The target is an integron-associated effector binding protein domain-containing protein from Bacillota.

Target sequence: MQTIIIVLDPGELVNPDLDLRYCVPDRIAELTNDSIRDNGYDYIDTEEHKPGPLMGIWLETEDAGENWPAVLNILQMEKFRGNDLSKSAKIYISDHEADDIENCVLVYPQ

Starting binder, a nanobody numbered sequentially along its chain: DVQLVESGGGLVQPGGSLRLSCAASESISGVILMAWYRQGPGEQRELVAVISSGGITSYADSVKGRFTISRDNAKNMVYLLMSNLRPEDTAVYYCNRNQVDPWGQGTQVTVSS

Co-folded model of the target and the binder:
Amino acid sequence: MQTIIIVLDPGELVNPDLDLRYCVPDRIAELTNDSIRDNGYDYIDTEEHKPGPLMGIWLETEDAGENWPAVLNILQMEKFRGNDLSKSAKIYISDHEADDIENCVLVYPQ
Amino acid sequence: DVQLVESGGGLVQPGGSLRLSCAASESISGVILMAWYRQGPGEQRELVAVISSGGITSYADSVKGRFTISRDNAKNMVYLLMSNLRPEDTAVYYCNRNQVDPWGQGTQVTVSS
Repeated sequence: MQTIIIVLDPGELVNPDLDLRYCVPDRIAELTNDSIRDNGYDYIDTEEHKPGPLMGIWLETEDAGENWPAVLNILQMEKFRGNDLSKSAKIYISDHEADDIENCVLVYPQ
Repeated sequence: DVQLVESGGGLVQPGGSLRLSCAASESISGVILMAWYRQGPGEQRELVAVISSGGITSYADSVKGRFTISRDNAKNMVYLLMSNLRPEDTAVYYCNRNQVDPWGQGTQVTVSS
């Protein structure tokens, strides 16, 4: 299985809500007919001067390189708890099971 | 890989309707998401509507309630029914799958009195 990680910065959200860690992967699985599935969440500590940790949402799929644009499309099309997540989210991918972003490739933004 | 050909655009008055068609060169039955995009004059291409392989849809707020996306997997066709058109809907419309490549030539929609 390959990895897609959505990284959210609560400080960049209109309505930071812990339920995002559940409702986002649930909707992605529904819209992709379980081709992209929930693989848990974790907090990501950074060395930067930020008020708190980032939230990582892990997803698993057969082909992250092929499937990550579907994740972006969903974030662009729908609001989650009133947030347009596409405005501040980062998306990382890996061609293997990865448990941190340091072993992943940033694909969004740019 | 999949080549997509858009058609059905034209000149229409405000409040009018158009139906856009997208013909795929290969089967779309297993394609996770099919999408319509548009690009207005001097603007970036923006996502308008998506439809899953199972028929679940989502729309940009600017078109919700006015546009309807559909797909016919047996005919390898995707459609966009546009109703109550506004001048702001003037754009070149493109269809694509969730992997954005290659883009077709698009179909021009012009809403003008």

All structures here, and all judgments of whether a swap strengthens, weakens or maintains binding, are computed rather than measured.

What does Gln99Glu do to the starting design, our first reference, where this CDR3 glutamine has no lasting contact with the target?

Predicted affinity decreases, and the swap is dropped. The variant cannot be placed on the target with confidence, so contacts offer no explanation, though the new negative charge might be unwelcome near target Glu66.

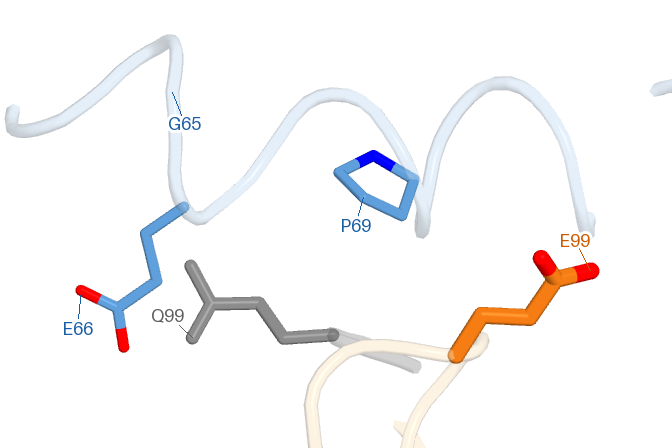
Gln99Glu laid onto the earlier pose, with the old side chain gray, the new one orange, and target Gly65, Glu66 and Pro69 blue. Each close-up shows one of several predicted models, with close polar atoms joined by dashes; the text follows the consensus of the predictions, so the two can differ.

Binder Asp101, also in CDR3, likewise lacks a steady partner. What follows from Asp101Ser?

Predicted affinity increases, and this becomes the reference. The serine makes no steady contact either, but binder Gln99 gains a hydrogen bond to target Asn73. The effect is probably indirect, through the loop's shape or the removal of a negative charge.

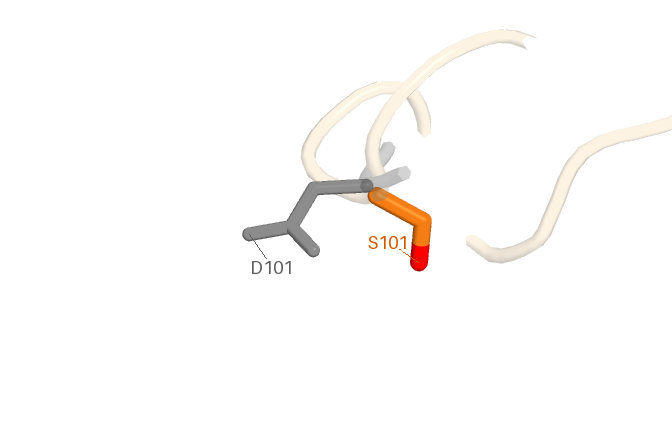
Asp101Ser, with no target residue near enough to be drawn.

In CDR2, Ser52 only grazes target Leu31, and Tyr59 grazes target Met77. How does Ser52Asn/Tyr59Ile fare?

The pair increases predicted affinity, and both swaps are carried forward. Asn52 rests against target Leu31 and hydrogen-bonds to the backbone of Glu30 and Leu31, while Ile59 remains marginal. The amide's longer reach is a plausible cause, but this step cannot separate the two swaps.

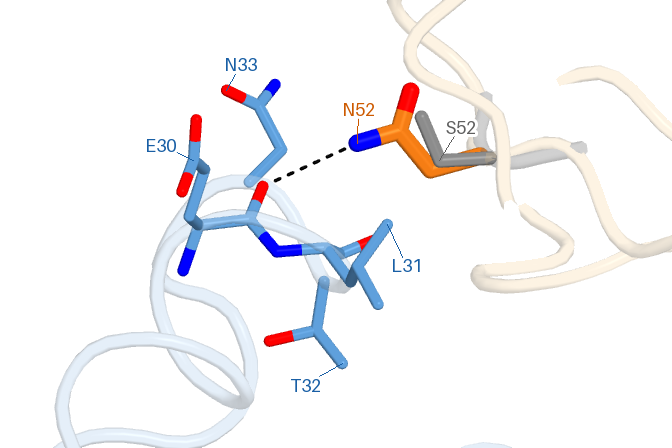
Ser52Asn beside target Glu30, Leu31, Thr32 and Asn33.

Asn98 in CDR3 lies against target Pro69. What happens with Asn98Leu, similar in size but nonpolar?

Predicted affinity decreases sharply, so Asn98 stays. No reliable binding pose emerges. The polar amide may support the loop's conformation, though no contact establishes this.

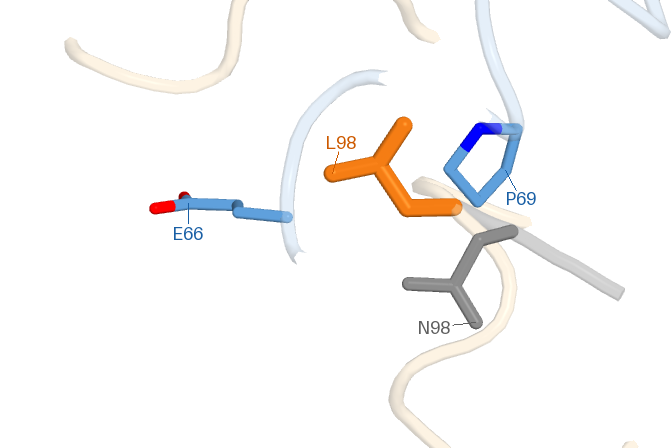
Asn98Leu with target Glu66 and Pro69.

Val100 in CDR3 has no consistent contact with the target. What does Val100Tyr change?

There is a large increase in predicted affinity, and Tyr100 joins the reference. Its ring lies against Trp68, Pro69 and Leu72 on a target helix, probably covering a hydrophobic patch that valine could not reach. Elsewhere, binder Leu47 now meets target Gln76, binder Ser58 meets target Leu31, and the backbone of binder Arg97 hydrogen-bonds to target Asn73.

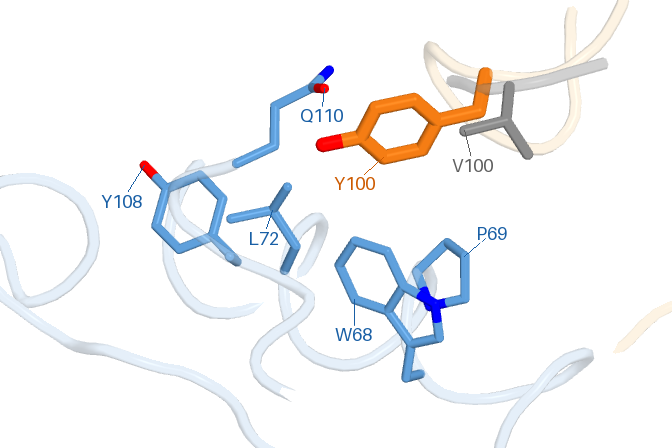
Val100Tyr among target Trp68, Pro69, Leu72, Tyr108 and Gln110.

In this reference, binder Gln99 hydrogen-bonds to target Gln76. What is the effect of Gln99Thr?

It decreases predicted affinity and is set aside. Thr99 has no steady partner, and binder Leu47 also loses target Gln76. Threonine seems too short to replace the bond made by glutamine's amide.

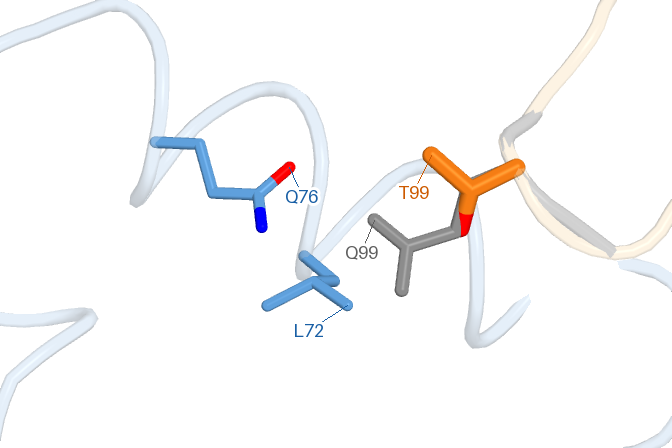
Gln99Thr near target Leu72 and Gln76.

Val50 in CDR2 sits against target Met77. How does the design respond to Val50Tyr?

Predicted affinity decreases steeply, and valine is retained. Tyr50 touches target Leu31, Asn73, Ile74 and Met77 and hydrogen-bonds to Glu78. Binder Ile56 and Ala60 gain contacts too, but Leu33 and Leu47 each lose one, and Asn52 loses its bond to target Glu30. Accommodating a ring with a polar hydroxyl at this largely hydrophobic site may cost more than the new contacts return.

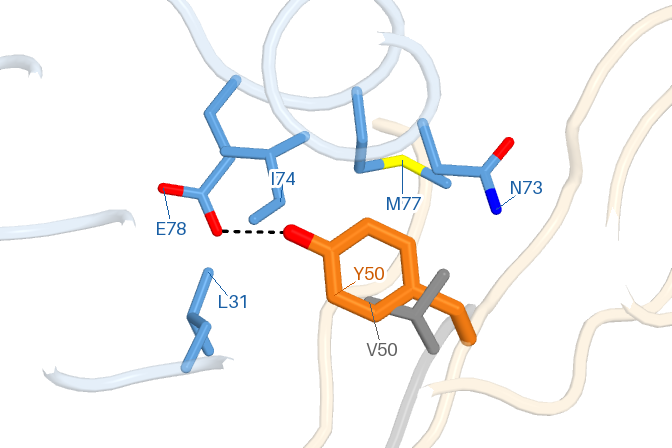
Val50Tyr with target Leu31, Asn73, Ile74, Met77 and Glu78.

Binder Asn52 bonds to the backbone of target Glu30 and Leu31. Where does Asn52Thr lead?

It leads to a large decrease in predicted affinity, leaving the reference as it was. Thr52 keeps the bond and packing with target Leu31 but misses Glu30, and other losses include the bond from binder Tyr37 to target Asn73. A short hydroxyl side chain, like the original serine, apparently cannot bridge both backbone sites.

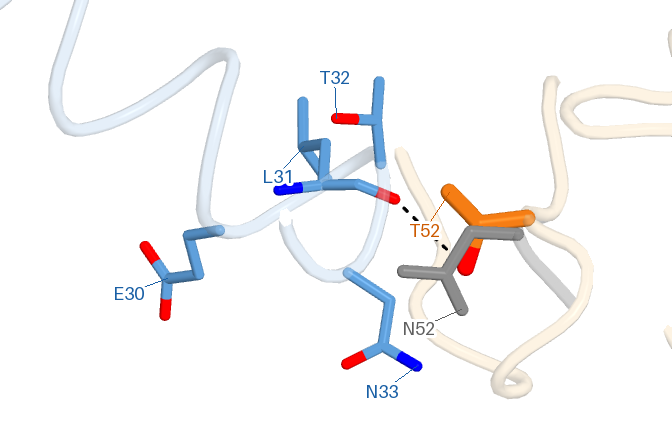
Asn52Thr alongside target Glu30, Leu31, Thr32 and Asn33.

Ser58 in CDR2 touches target Leu31 and Glu78 and hydrogen-bonds to the latter. What comes of placing a positive charge there with Ser58Lys?

Predicted affinity decreases greatly, and the swap is discarded. Lys58 lies along target Met77 and Glu78 without a salt bridge, and both the hydrogen bond and the Leu31 contact are gone. Serine's compact fit may matter more than complementary charge.

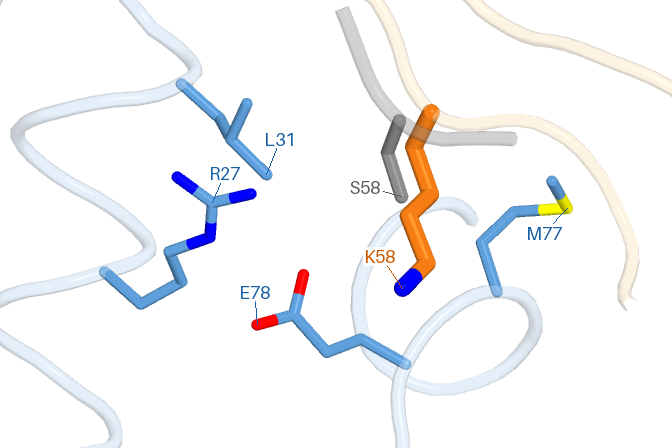
Ser58Lys amid target Arg27, Leu31, Met77 and Glu78.

Ser53 in CDR2 just brushes target Asn33, while binder Asn98 rests on target Pro69. What does Ser53Phe/Asn98Val do?

Together the swaps strongly decrease predicted affinity, and neither is kept. The variant's placement on the target is too uncertain to read contacts from. The resemblance to Asn98Leu makes the loss of asparagine a suspect, although Phe53 could also be responsible.

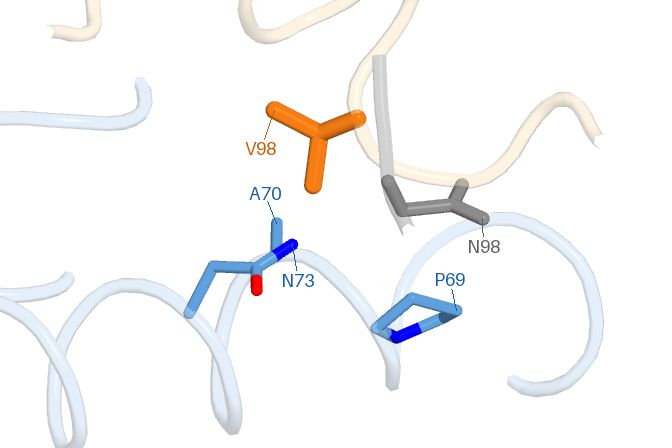
Asn98Val near target Pro69, Ala70 and Asn73.

What if Val50His puts an imidazole ring where the binder's valine meets target Met77?

A large decrease in predicted affinity keeps valine in place. His50 contacts target Asn73, Ile74 and Met77, while binder Leu47 loses target Gln76. The ring forms no hydrogen bond with the target, so burying its polar nitrogens is a likely cost.

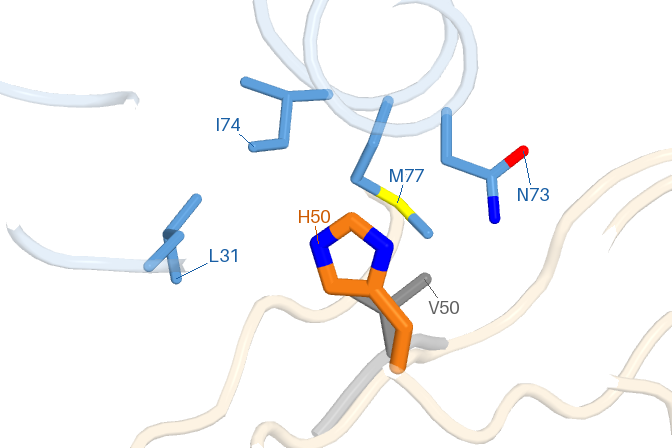
Val50His beside target Leu31, Asn73, Ile74 and Met77.

Ile32 in CDR1 nestles against target Thr32, Ser35 and Asn67, and Thr57 in CDR2 skims target Arg27 and Leu31. How does Ile32His/Thr57Tyr turn out?

Predicted affinity decreases markedly, and both swaps are dropped. His32 holds none of isoleucine's contacts, Tyr57 stays peripheral, and packing shifts at binder Leu47, Ile56 and Ser58. The lost CDR1 contacts seem the likelier cause, though neither swap is tested alone.

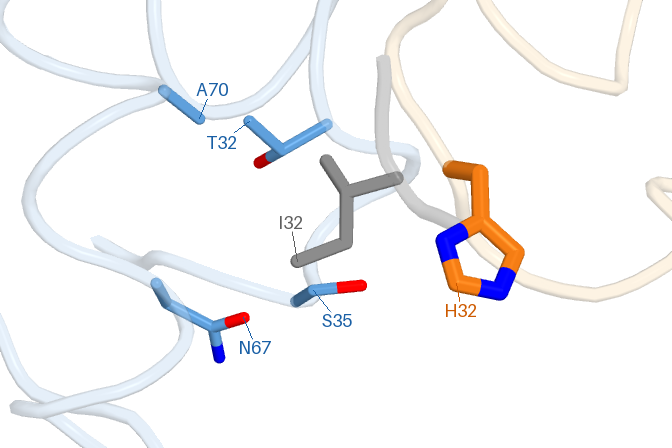
Ile32His with target Thr32, Ser35, Asn67 and Ala70.

Binder Ser53 makes only glancing contact with target Asn33. What is the result of Ser53Asn?

Predicted affinity is essentially unchanged, and the reference keeps serine. Asn53 touches the same residue just as lightly, suggesting that either small polar side chain suits this edge of the interface.

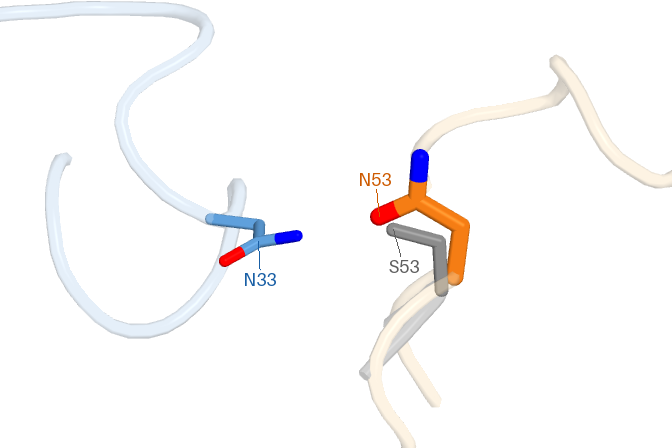
Ser53Asn next to target Asn33.

How does Ser58Arg compare with the binder's serine, which touches target Leu31 and bonds to Glu78?

The swap sharply decreases predicted affinity and is not adopted. Arg58 forms a salt bridge with target Glu78 and leans on Met77, but also approaches the target's positive Arg27. Binder Asn52 loses its bond to target Glu30, and binder Tyr100 loses target Pro69. Bulk and repulsion probably outweigh the salt bridge.

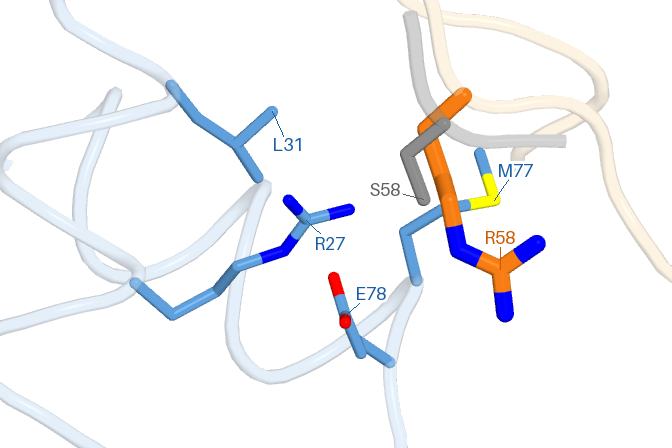
Ser58Arg among target Arg27, Leu31, Met77 and Glu78.

Ile56 in CDR2 lightly touches target Glu30 and Leu31, close to where binder Ser58 bonds to target Glu78. What about Ile56Met/Ser58Asp?

Predicted affinity decreases, so the reference stands. Met56 settles against target Glu30 and Leu31. Asp58 pairs with target Arg27 but sits near the negative Glu78, and binder Asn52 and Tyr100 suffer the same losses as with arginine. Either charge at position 58 seems to meet a repelling neighbour, although methionine's share in the result is unknown.

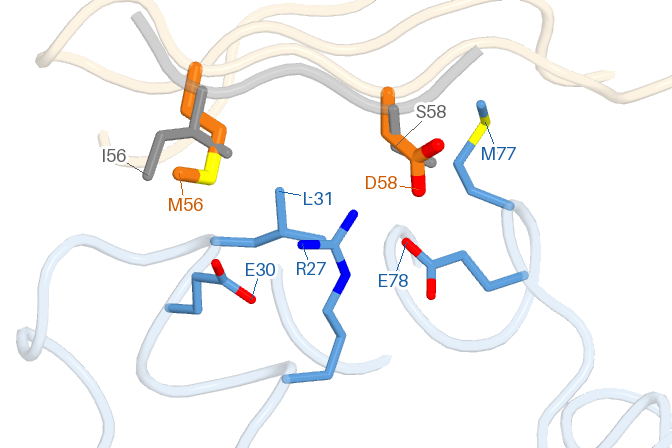
Ile56Met/Ser58Asp with target Arg27, Glu30, Leu31, Met77 and Glu78.

What does Val50Phe do, setting a nonpolar ring where the binder's valine contacts target Met77?

Predicted affinity holds about level, and valine remains. Phe50 reaches target Leu31, Asn73, Ile74 and Met77, while binder Leu33, Leu47 and Ser58 each give up a contact, so gains and losses may cancel. The comparison suggests that polarity, more than size alone, counts against tyrosine and histidine here.

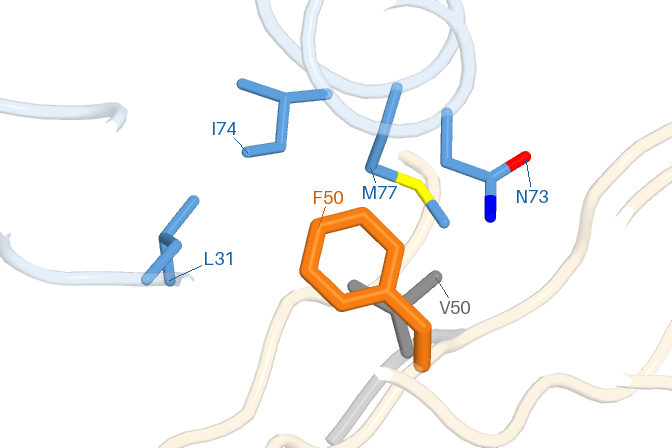
Val50Phe alongside target Leu31, Asn73, Ile74 and Met77.

With binder Ser53 brushing target Asn33 and binder Ser58 bonded to target Glu78, what follows from Ser53Pro/Ser58Asn?

Predicted affinity decreases by a wide margin, and neither swap is kept. Pro53 has no steady contact. Asn58 preserves the bond to target Glu78 but trades Leu31 for Met77, and binder Asn52 loses its bond to target Glu30. Proline's constrained backbone or asparagine's extra bulk could each displace CDR2.

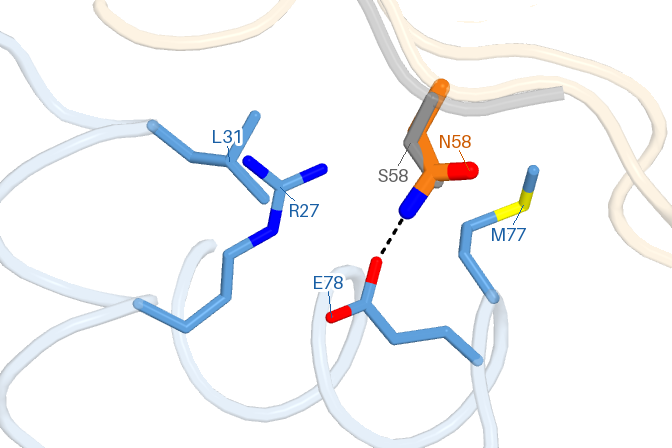
Ser58Asn near target Arg27, Leu31, Met77 and Glu78.

The best design overall carries Ser52Asn/Tyr59Ile/Val100Tyr/Asp101Ser, with a confidently modelled interface and a large increase in predicted affinity over the start.

Its sequence: DVQLVESGGGLVQPGGSLRLSCAASESISGVILMAWYRQGPGEQRELVAVINSGGITSIADSVKGRFTISRDNAKNMVYLLMSNLRPEDTAVYYCNRNQYSPWGQGTQVTVSS

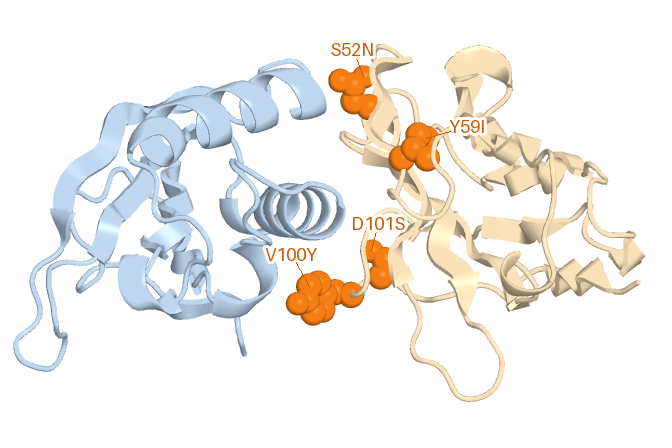
The whole final complex, with the target pale blue, the binder pale orange and the side chains that differ from the start as orange spheres.

Against this target, the predictions favor a CDR3 with an aromatic Tyr100 covering target Trp68, Pro69 and Leu72. Beside it, they favor the amides of Asn98, against target Pro69, and Gln99, bonded to target Gln76, with serine preferred to aspartate at 101. Binder Arg97 adds a salt bridge to target Glu66.

In CDR2, they favor Asn52 for its bonds to the target backbone, a nonpolar valine or phenylalanine at 50, and a small, neutral Ser58 between target Arg27 and Glu78. Hydrophobic binder residues Ile32, Leu33 and Leu47 complete the modelled interface, along with the bond from binder Tyr37 to target Asn73.

The predictions argue against polar rings at binder position 50, charged or larger side chains at 58, and aliphatic replacements at 98. They give little reward for new contacts that displace existing ones.